Side-chain edits in a minibinder against a bacterial LysR family regulator

The target was a bacterial LysR family transcriptional regulator, with the sequence: MELRHLKYFVTVAEELSFSRAAVRLDISQPTLSRQIKNLEDELNVVLFLRQSDGLILTEGGKFFLEQSKRYFTSQSCRRANPQGSLH

The starting minibinder had the sequence: QLNFLAGMSRKEIKKAIKQLRKAIRNIEKLIDNLERQIREIREGEGEDEEEREERRELQIVKNILDDLLDYFRELVREAEKKLKEKDA

Co-folded model of the target and the binder:
């Protein structure tokens, strides 16, 4: 399991759509879907459920998203701060 | 978070505990593997910039899995407590 797989998960969770997440990540949808399935298999946890009207997070998925976003949001804000990037 | 047990029967709670314990074992194995990888980078001769970034990324993943592990262990404890209450 690598950090990029967590980024894939967070992106799918934010979009609630494999298609929109794949566009955002600039990878194919089949690749993204396979990576999420592999992540779920490694954890032995179902993170997403496909319902008739869309994709939703399970309770485990919601918690995993909350923890993953804490690390990515903090790191992203620090690296993406344009006023703090130069000396 | 407490809603995870709401409306569940004894049978459903027992099934959830079994599934959570299996997930806990898998997460423990992933954490052990990450700790080994981090150690191998630190014990290598001279850590370059790319290796330092890899170690930092591995540590981030490990921290997230540590939090998930603690959460699942807490859910198991709550579920076991609920079963004990139903047996009383």
């Amino acid at each position: 399991m690598e950090l990029r797989h967590l980024k894939y998960f967070v992106t799918v969770a934010e979009e609630l759509s494999f298609s929109r997440a794949a566009v955002r990540l600039d990878i194919s949808q089949p690749t993204l879907s396979r990576q999420i399935k592999n992540l779920e298999d490694e954890l032995n946890v179902v993170l997403f459920l496909r319902q008739s009207d869309g994709l939703i997070l399970t309770e485990g998925g919601k918690f995993f998203l909350e923890q993953s976003k804490r690390y990515f949001t903090s790191q992203s804000c620090r690296r993406a701060n344009p006023q703090g990037s130069l000396h | 978070q407490l809603n995870f047990l709401a409306g569940m029967s004894r049978k459903e709670i027992k099934k959830a505990i079994k599934q959570l314990r299996k997930a806990i074992r898998n997460i423990e194995k992933l954490i052990d593997n990450l700790e080994r990888q981090i150690r191998e980078i630190r014990e290598g001769e001279g850590e370059d910039e790319e290796e330092r970034e890899e170690r930092r990324e591995l540590q981030i993943v490990k921290n997230i899995l540590d939090d998930l592990l603690d959460y699942f262990r807490e859910l198991v404890r709550e579920a076991e407590k609920k079963l004990k209450e139903k047996d009383a």

All structures and effects described here were computed from a model of the complex, and none was measured.

The first mutant, Ala23Glu with Leu30Thr, was predicted to bind more weakly than the starting design. Ala23 had rested against the target's Asn44, whereas glutamate found no steady partner. Thr30 exchanged leucine's packing on target Glu42 for hydrogen bonds to Asn44 and the backbone of Glu42 and Leu43. Meanwhile, binder Val61 lost touch with target Leu3, and binder Leu65 moved from Met1 to Leu43. The new polar contacts may not have repaid the disturbed packing.

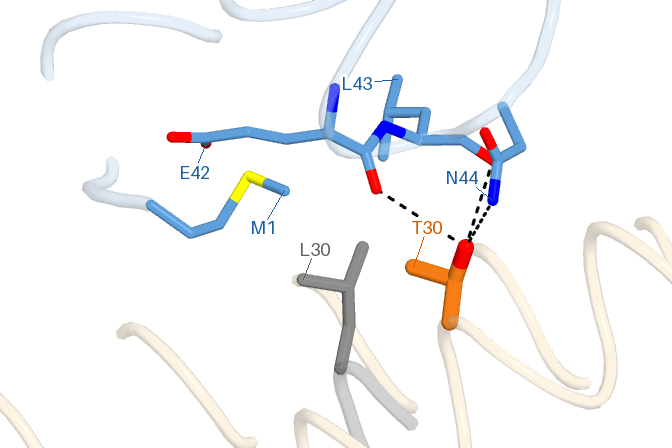
Leu30Thr beside target Met1, Glu42, Leu43 and Asn44, with the old side chain gray, the new one orange and target residues blue. Dashes in these pictures mark polar contacts in a single prediction; the text follows the consensus of the predictions, so the two can differ.

Glu53Gln, in the binder's second helix, was predicted to be harmless, though no improvement. Removing the charge ended a salt bridge with target Arg79, and glutamine made no lasting contact in its place. That ion pair apparently contributed little, as is common for bridges exposed to water. The starting design remained the current lead.

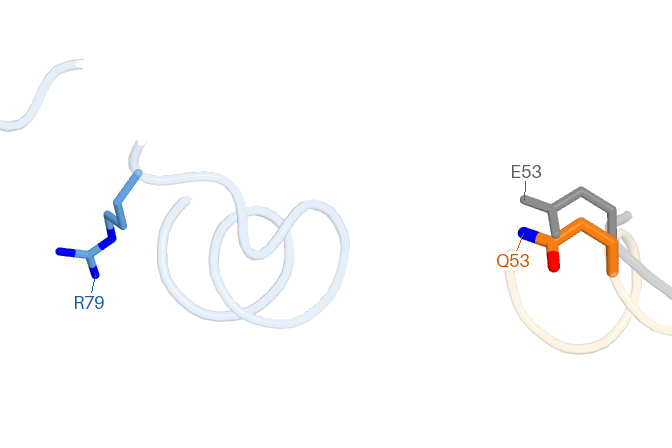
Glu53Gln with target Arg79.

The calculation disfavored Ile27Leu, in the first helix. Isoleucine and leucine both only grazed the target's Leu43, so the contacts did not explain the loss.

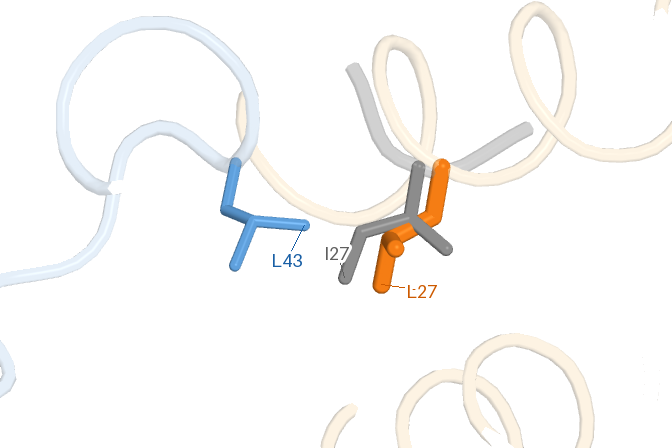
Ile27Leu with target Leu43.

Lys22Gln together with Leu34Val was expected to reduce affinity. Lys22 had lain against target Asn44, which glutamine scarcely reached. The shorter valine gave up leucine's faint contact with target Met1, and binder Val61 lost its contact with Met1 as well. Looser packing around the start of the target chain was a possible cause, although the edits were not tested separately.

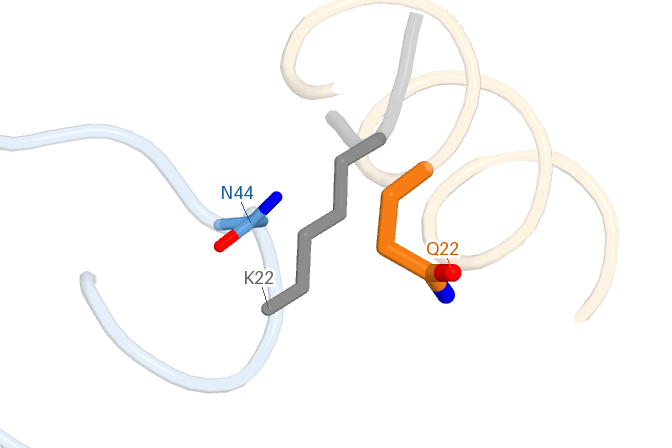
Lys22Gln with target Asn44.

A mutant carrying Ala23Met and Tyr71Phe was predicted to bind far more weakly. Methionine reached target Val45 in place of alanine's partner, Asn44. The binder's ring at position 71 still lay on target Phe63 after losing its hydroxyl group. These modest changes did not account for so large a drop, and neither edit could be singled out.

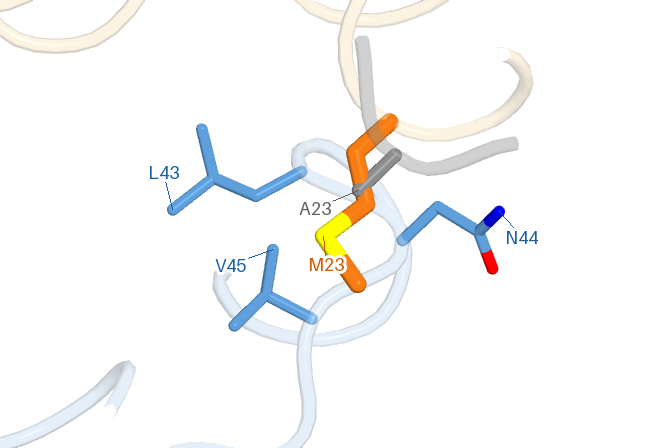
Ala23Met with target Leu43, Asn44 and Val45.

Val61Asp was predicted to be very harmful, and the model could no longer place the binder with confidence. Val61, in the second helix, had nestled among the target's Met1, Glu2, Leu3 and Leu6. Aspartate would have had to shed water to enter this largely nonpolar site, with the like charge of Glu2 nearby. The result suggested that the position needed a hydrophobic side chain.

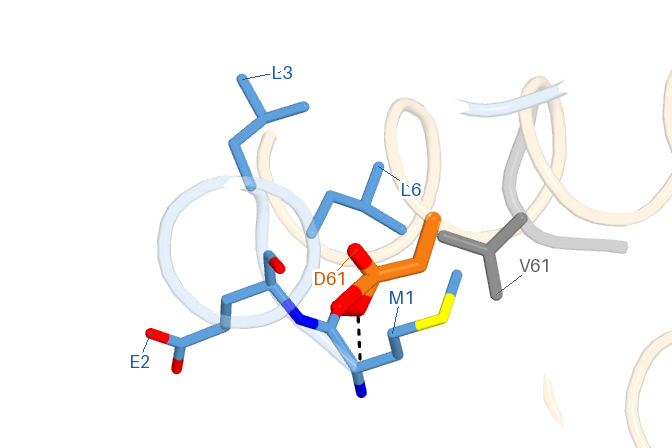
Val61Asp with target Met1, Glu2, Leu3 and Leu6.

The calculation strongly disfavored the pair Glu57Tyr and Leu68Phe. In the current lead, Glu57 lay against target Leu3, while Leu68 sat among target Leu43, Phe63 and Phe64. The mutant had no reliable binding geometry, so its new contacts could not be read. Both edits introduced aromatic rings, and this mutant alone could not show which was responsible.

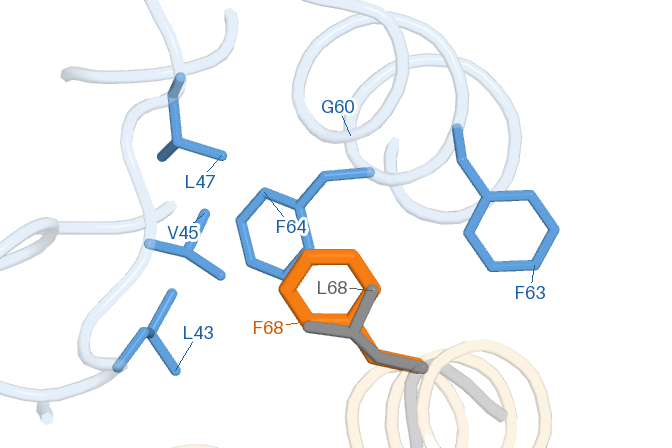
Leu68Phe with target Leu43, Val45, Leu47, Gly60, Phe63 and Phe64.

Glu57Trp combined with Asn63Phe was expected to reduce affinity sharply, and the binder's placement was again uncertain. The original side chains had touched target Leu3 and Tyr71, respectively. A bulky ring at position 57 was common to this mutant and the previous one, which cast suspicion on it without clearing the accompanying edits.

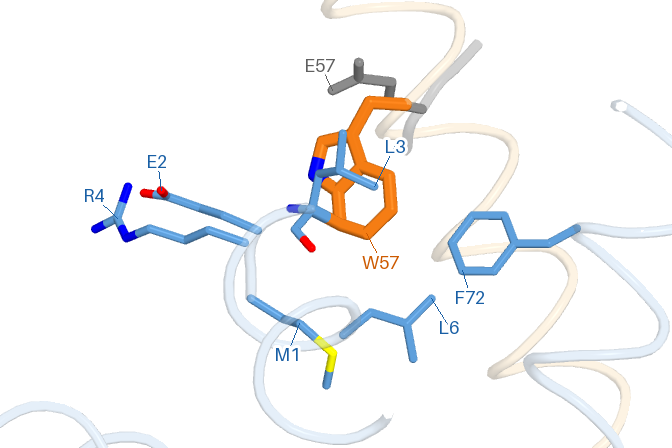
Glu57Trp with target Met1, Glu2, Leu3, Arg4, Leu6 and Phe72.

Ala23Arg with Leu30Arg was predicted to diminish binding greatly. Arg23 kept alanine's contact with target Asn44 and added a hydrogen bond to its backbone. Arg30 formed a salt bridge with target Glu42, where leucine had simply packed, and a hydrogen bond to the backbone of Met1. As in the first mutant, however, binder Val61 parted from target Leu3. The long arginines may have made their bonds at the expense of the neighboring hydrophobic fit.

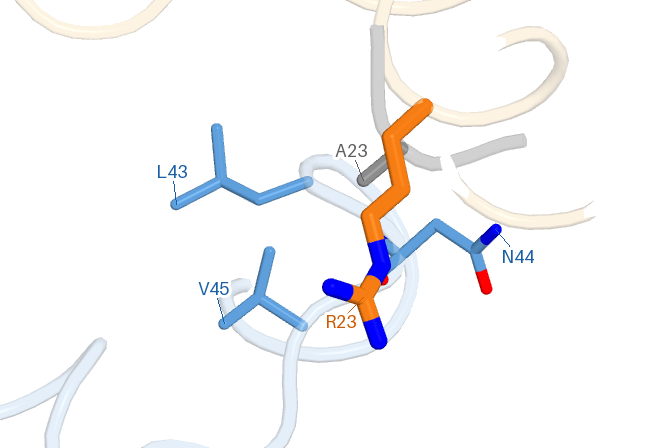
Ala23Arg with target Leu43, Asn44 and Val45.

Lys22Asn left predicted binding essentially unchanged. The shorter, neutral asparagine only brushed target Asn44, so lysine's closer contact appeared dispensable. This hinted that Leu34Val had been the costlier partner of Lys22Gln, although asparagine and glutamine need not behave alike.

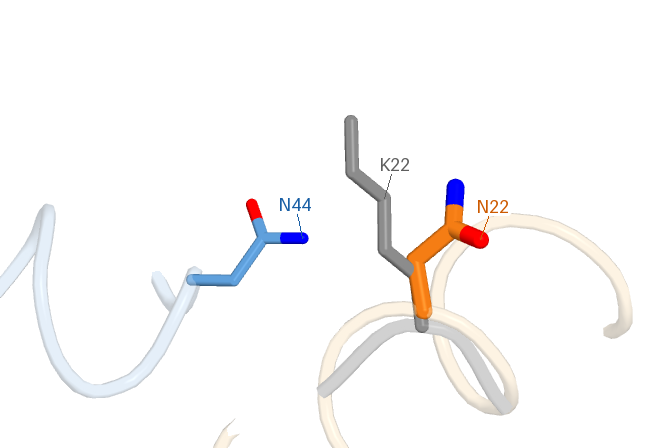
Lys22Asn with target Asn44.

On its own, Glu57Leu was predicted to bind much more weakly. Leucine touched target Leu3 just as glutamate had, but binder Ile60 lost Leu3 and binder Val61 lost Glu2. Placing a hydrophobic side chain beside a target leucine might have seemed a natural match, yet it appeared to unsettle the next turn of the binder's helix.

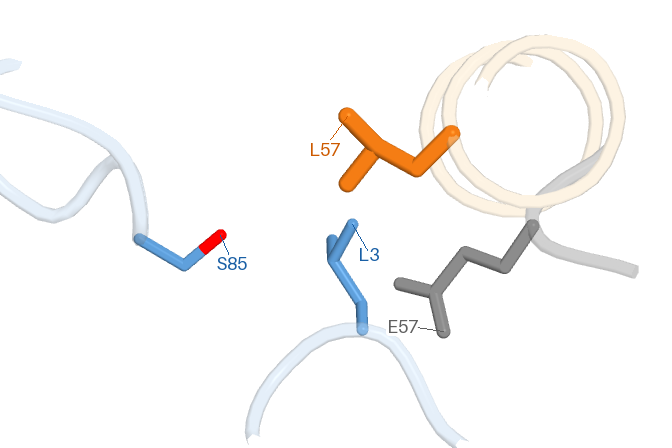
Glu57Leu with target Leu3 and Ser85.

The combination of Glu53Gln and Glu57Met was predicted to be harmful. The bridge to target Arg79 disappeared again, and methionine kept the contact with Leu3, while binder Val61 drew away from target Met1 and Glu2. Because Glu53Gln alone had been harmless, methionine was the likelier cause, in keeping with the other hydrophobic replacements at position 57.

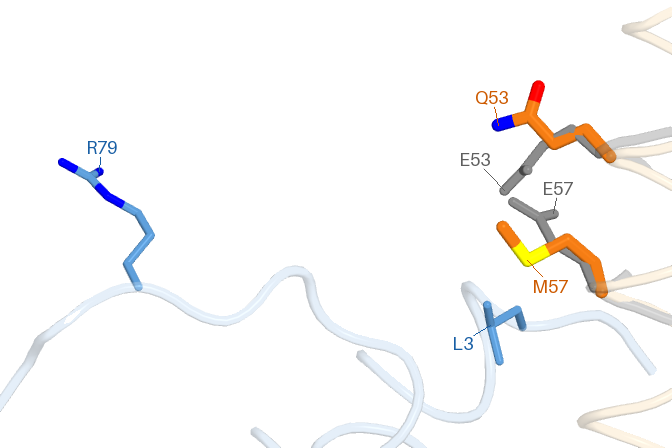
Glu57Met and Glu53Gln with target Leu3 and Arg79.

Ile64Val was predicted to boost binding. Isoleucine, in the middle of the second helix, had packed against the target's Phe64, Gln67 and Tyr71. Valine kept those partners and added Leu6, and binder Ile60 gained a contact with target Phe72. Removing a single carbon may have let the helix settle closer while preserving a branched, nonpolar surface. This mutant became the current lead, and Val64 was carried forward.

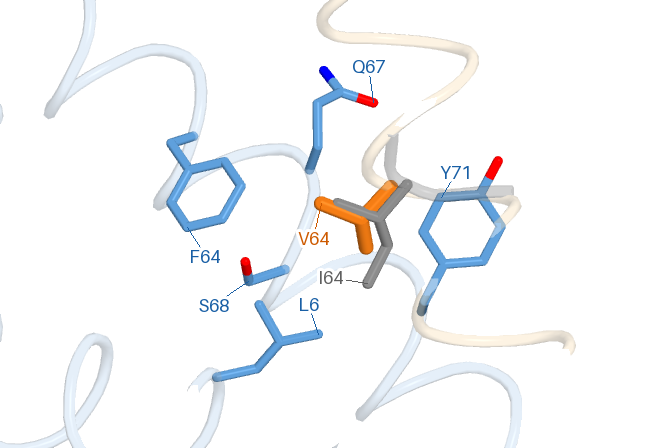
Ile64Val with target Leu6, Phe64, Gln67, Ser68 and Tyr71.

Arg56Leu with Val64Asp was strongly disfavored by the calculation, which found no dependable arrangement of the complex. Arg56 had made only a glancing contact with target Gln75, whereas Val64 was surrounded by target Leu6, Phe64, Gln67 and Tyr71. Burying a charge there was the more plausible problem, as with Val61Asp, but the aspartate was not tested alone.

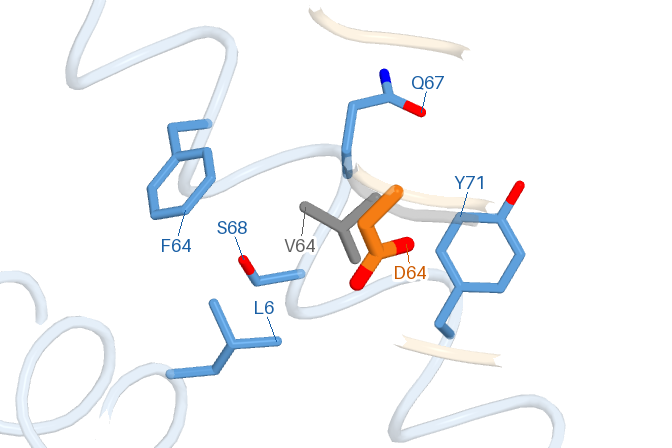
Val64Asp, laid onto the earlier design's pose, with target Leu6, Phe64, Gln67, Ser68 and Tyr71.

A mutant with Leu34Trp and Tyr71Trp was predicted to bind far more weakly than the current lead. Leu34 had been just within reach of target Met1, and the binder's Tyr71 had rested on target Phe63. With both tryptophans present, the binder could not be positioned reliably. Either large ring might have crowded the interface.

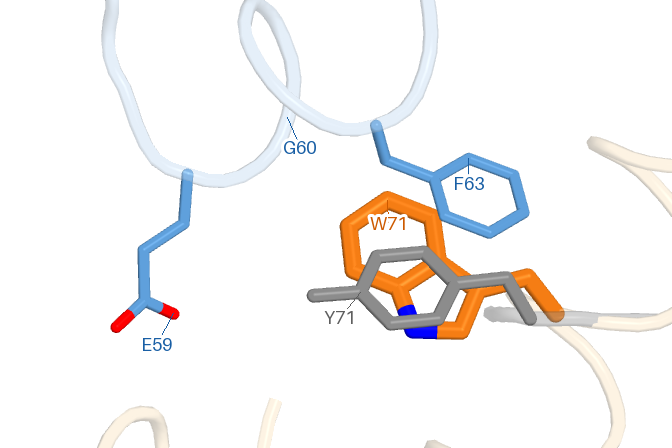
Tyr71Trp with target Glu59, Gly60 and Phe63.

Glu57Asp was expected to make little difference to affinity and was not kept. Aspartate preserved the contact with target Leu3, and binder Ile60 gained one with target Tyr71. Since the shorter acid was tolerated where hydrophobic residues had fared poorly, charge or polarity seemed to matter more here than exact length.

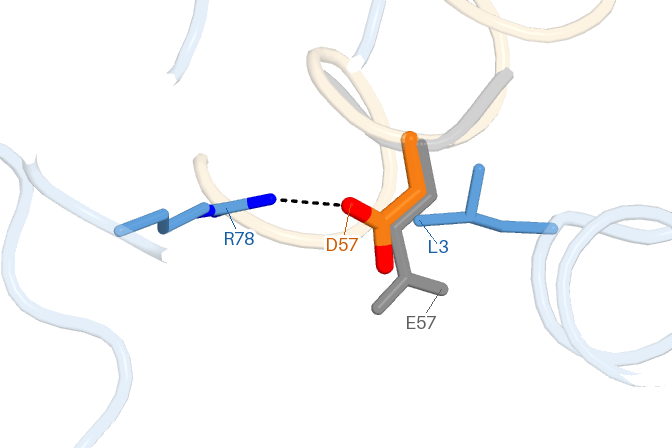
Glu57Asp with target Leu3 and Arg78.

Asn26Ser together with Leu68Phe was predicted to bind more tightly. In the current lead, Asn26 only skimmed target residues Asp41 to Asn44, whereas serine packed against Leu43. Phe68 retained leucine's contacts with target Leu43, Phe63 and Phe64 and extended to Val45 and Gly60. Binder Val64 also reached target Ser68, and binder Tyr71 reached Gly60, although Ala23 left target Asn44. The ring plausibly filled the hydrophobic hollow more fully, but the gain belonged to the pair, and both edits were kept. The earlier loss with Leu68Phe might therefore have come from Glu57Tyr, or from the different residues then at positions 26 and 64.

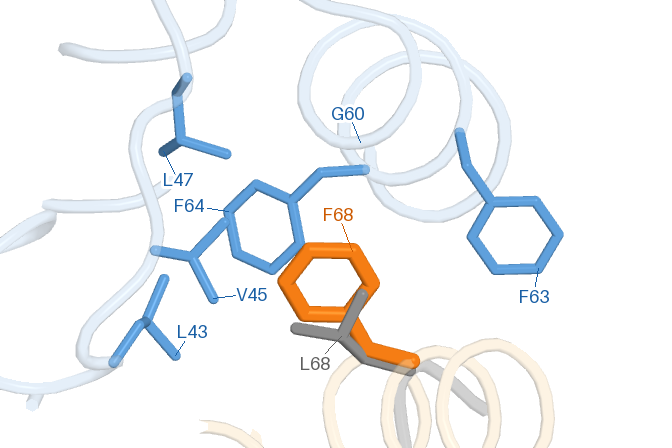
Leu68Phe with target Leu43, Val45, Leu47, Gly60, Phe63 and Phe64.

The best design thus carried Asn26Ser, Ile64Val and Leu68Phe. It was predicted to bind far more tightly than the starting design, with a confidently modelled interface, and its sequence was: QLNFLAGMSRKEIKKAIKQLRKAIRSIEKLIDNLERQIREIREGEGEDEEEREERRELQIVKNVLDDFLDYFRELVREAEKKLKEKDA

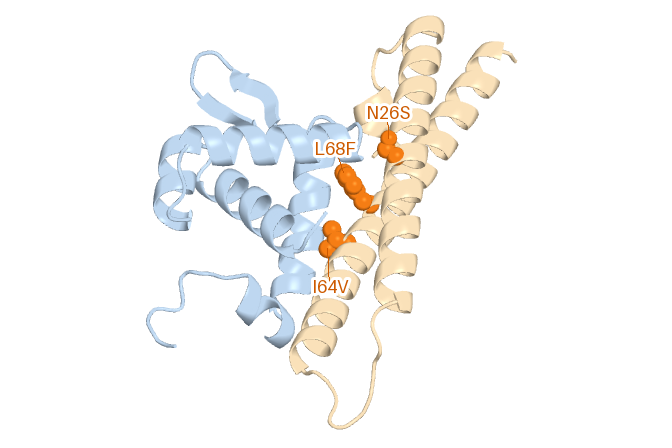
The final complex, with the target pale blue, the binder pale orange and the side chains that differ from the start as orange spheres.

Overall, the predictions favored a closely fitted hydrophobic face on the binder's second helix. Ile60 and Val61 covered the target's Leu3 and its surroundings, and Leu65 met Met1. Position 64 suited a small, branched, nonpolar residue between target Leu6, Phe64 and Tyr71. Phe68, Tyr71 and Phe72 supplied aromatic rings for the patch formed by target Leu43, Val45, Gly60 and Phe63. Alongside this face, the calculation preferred an acid at binder position 57, and Asp67 ended with a salt bridge to target Arg70 and a hydrogen bond to target Tyr71. On the first helix, Ser26 and Leu30 lay against target Leu43 and Glu42, while Lys22 on that helix and Glu53 on the second each accepted a neutral replacement.

The predictions argued against aspartate at binder position 61 and probably 64, hydrophobic residues at 57, and leucine at 27. Mutants that enlarged Ala23 or replaced Leu30, Leu34 or Tyr71 were also disfavored, though each carried a second edit. Added hydrogen bonds and salt bridges brought no predicted benefit when the packing around Val61 loosened with them.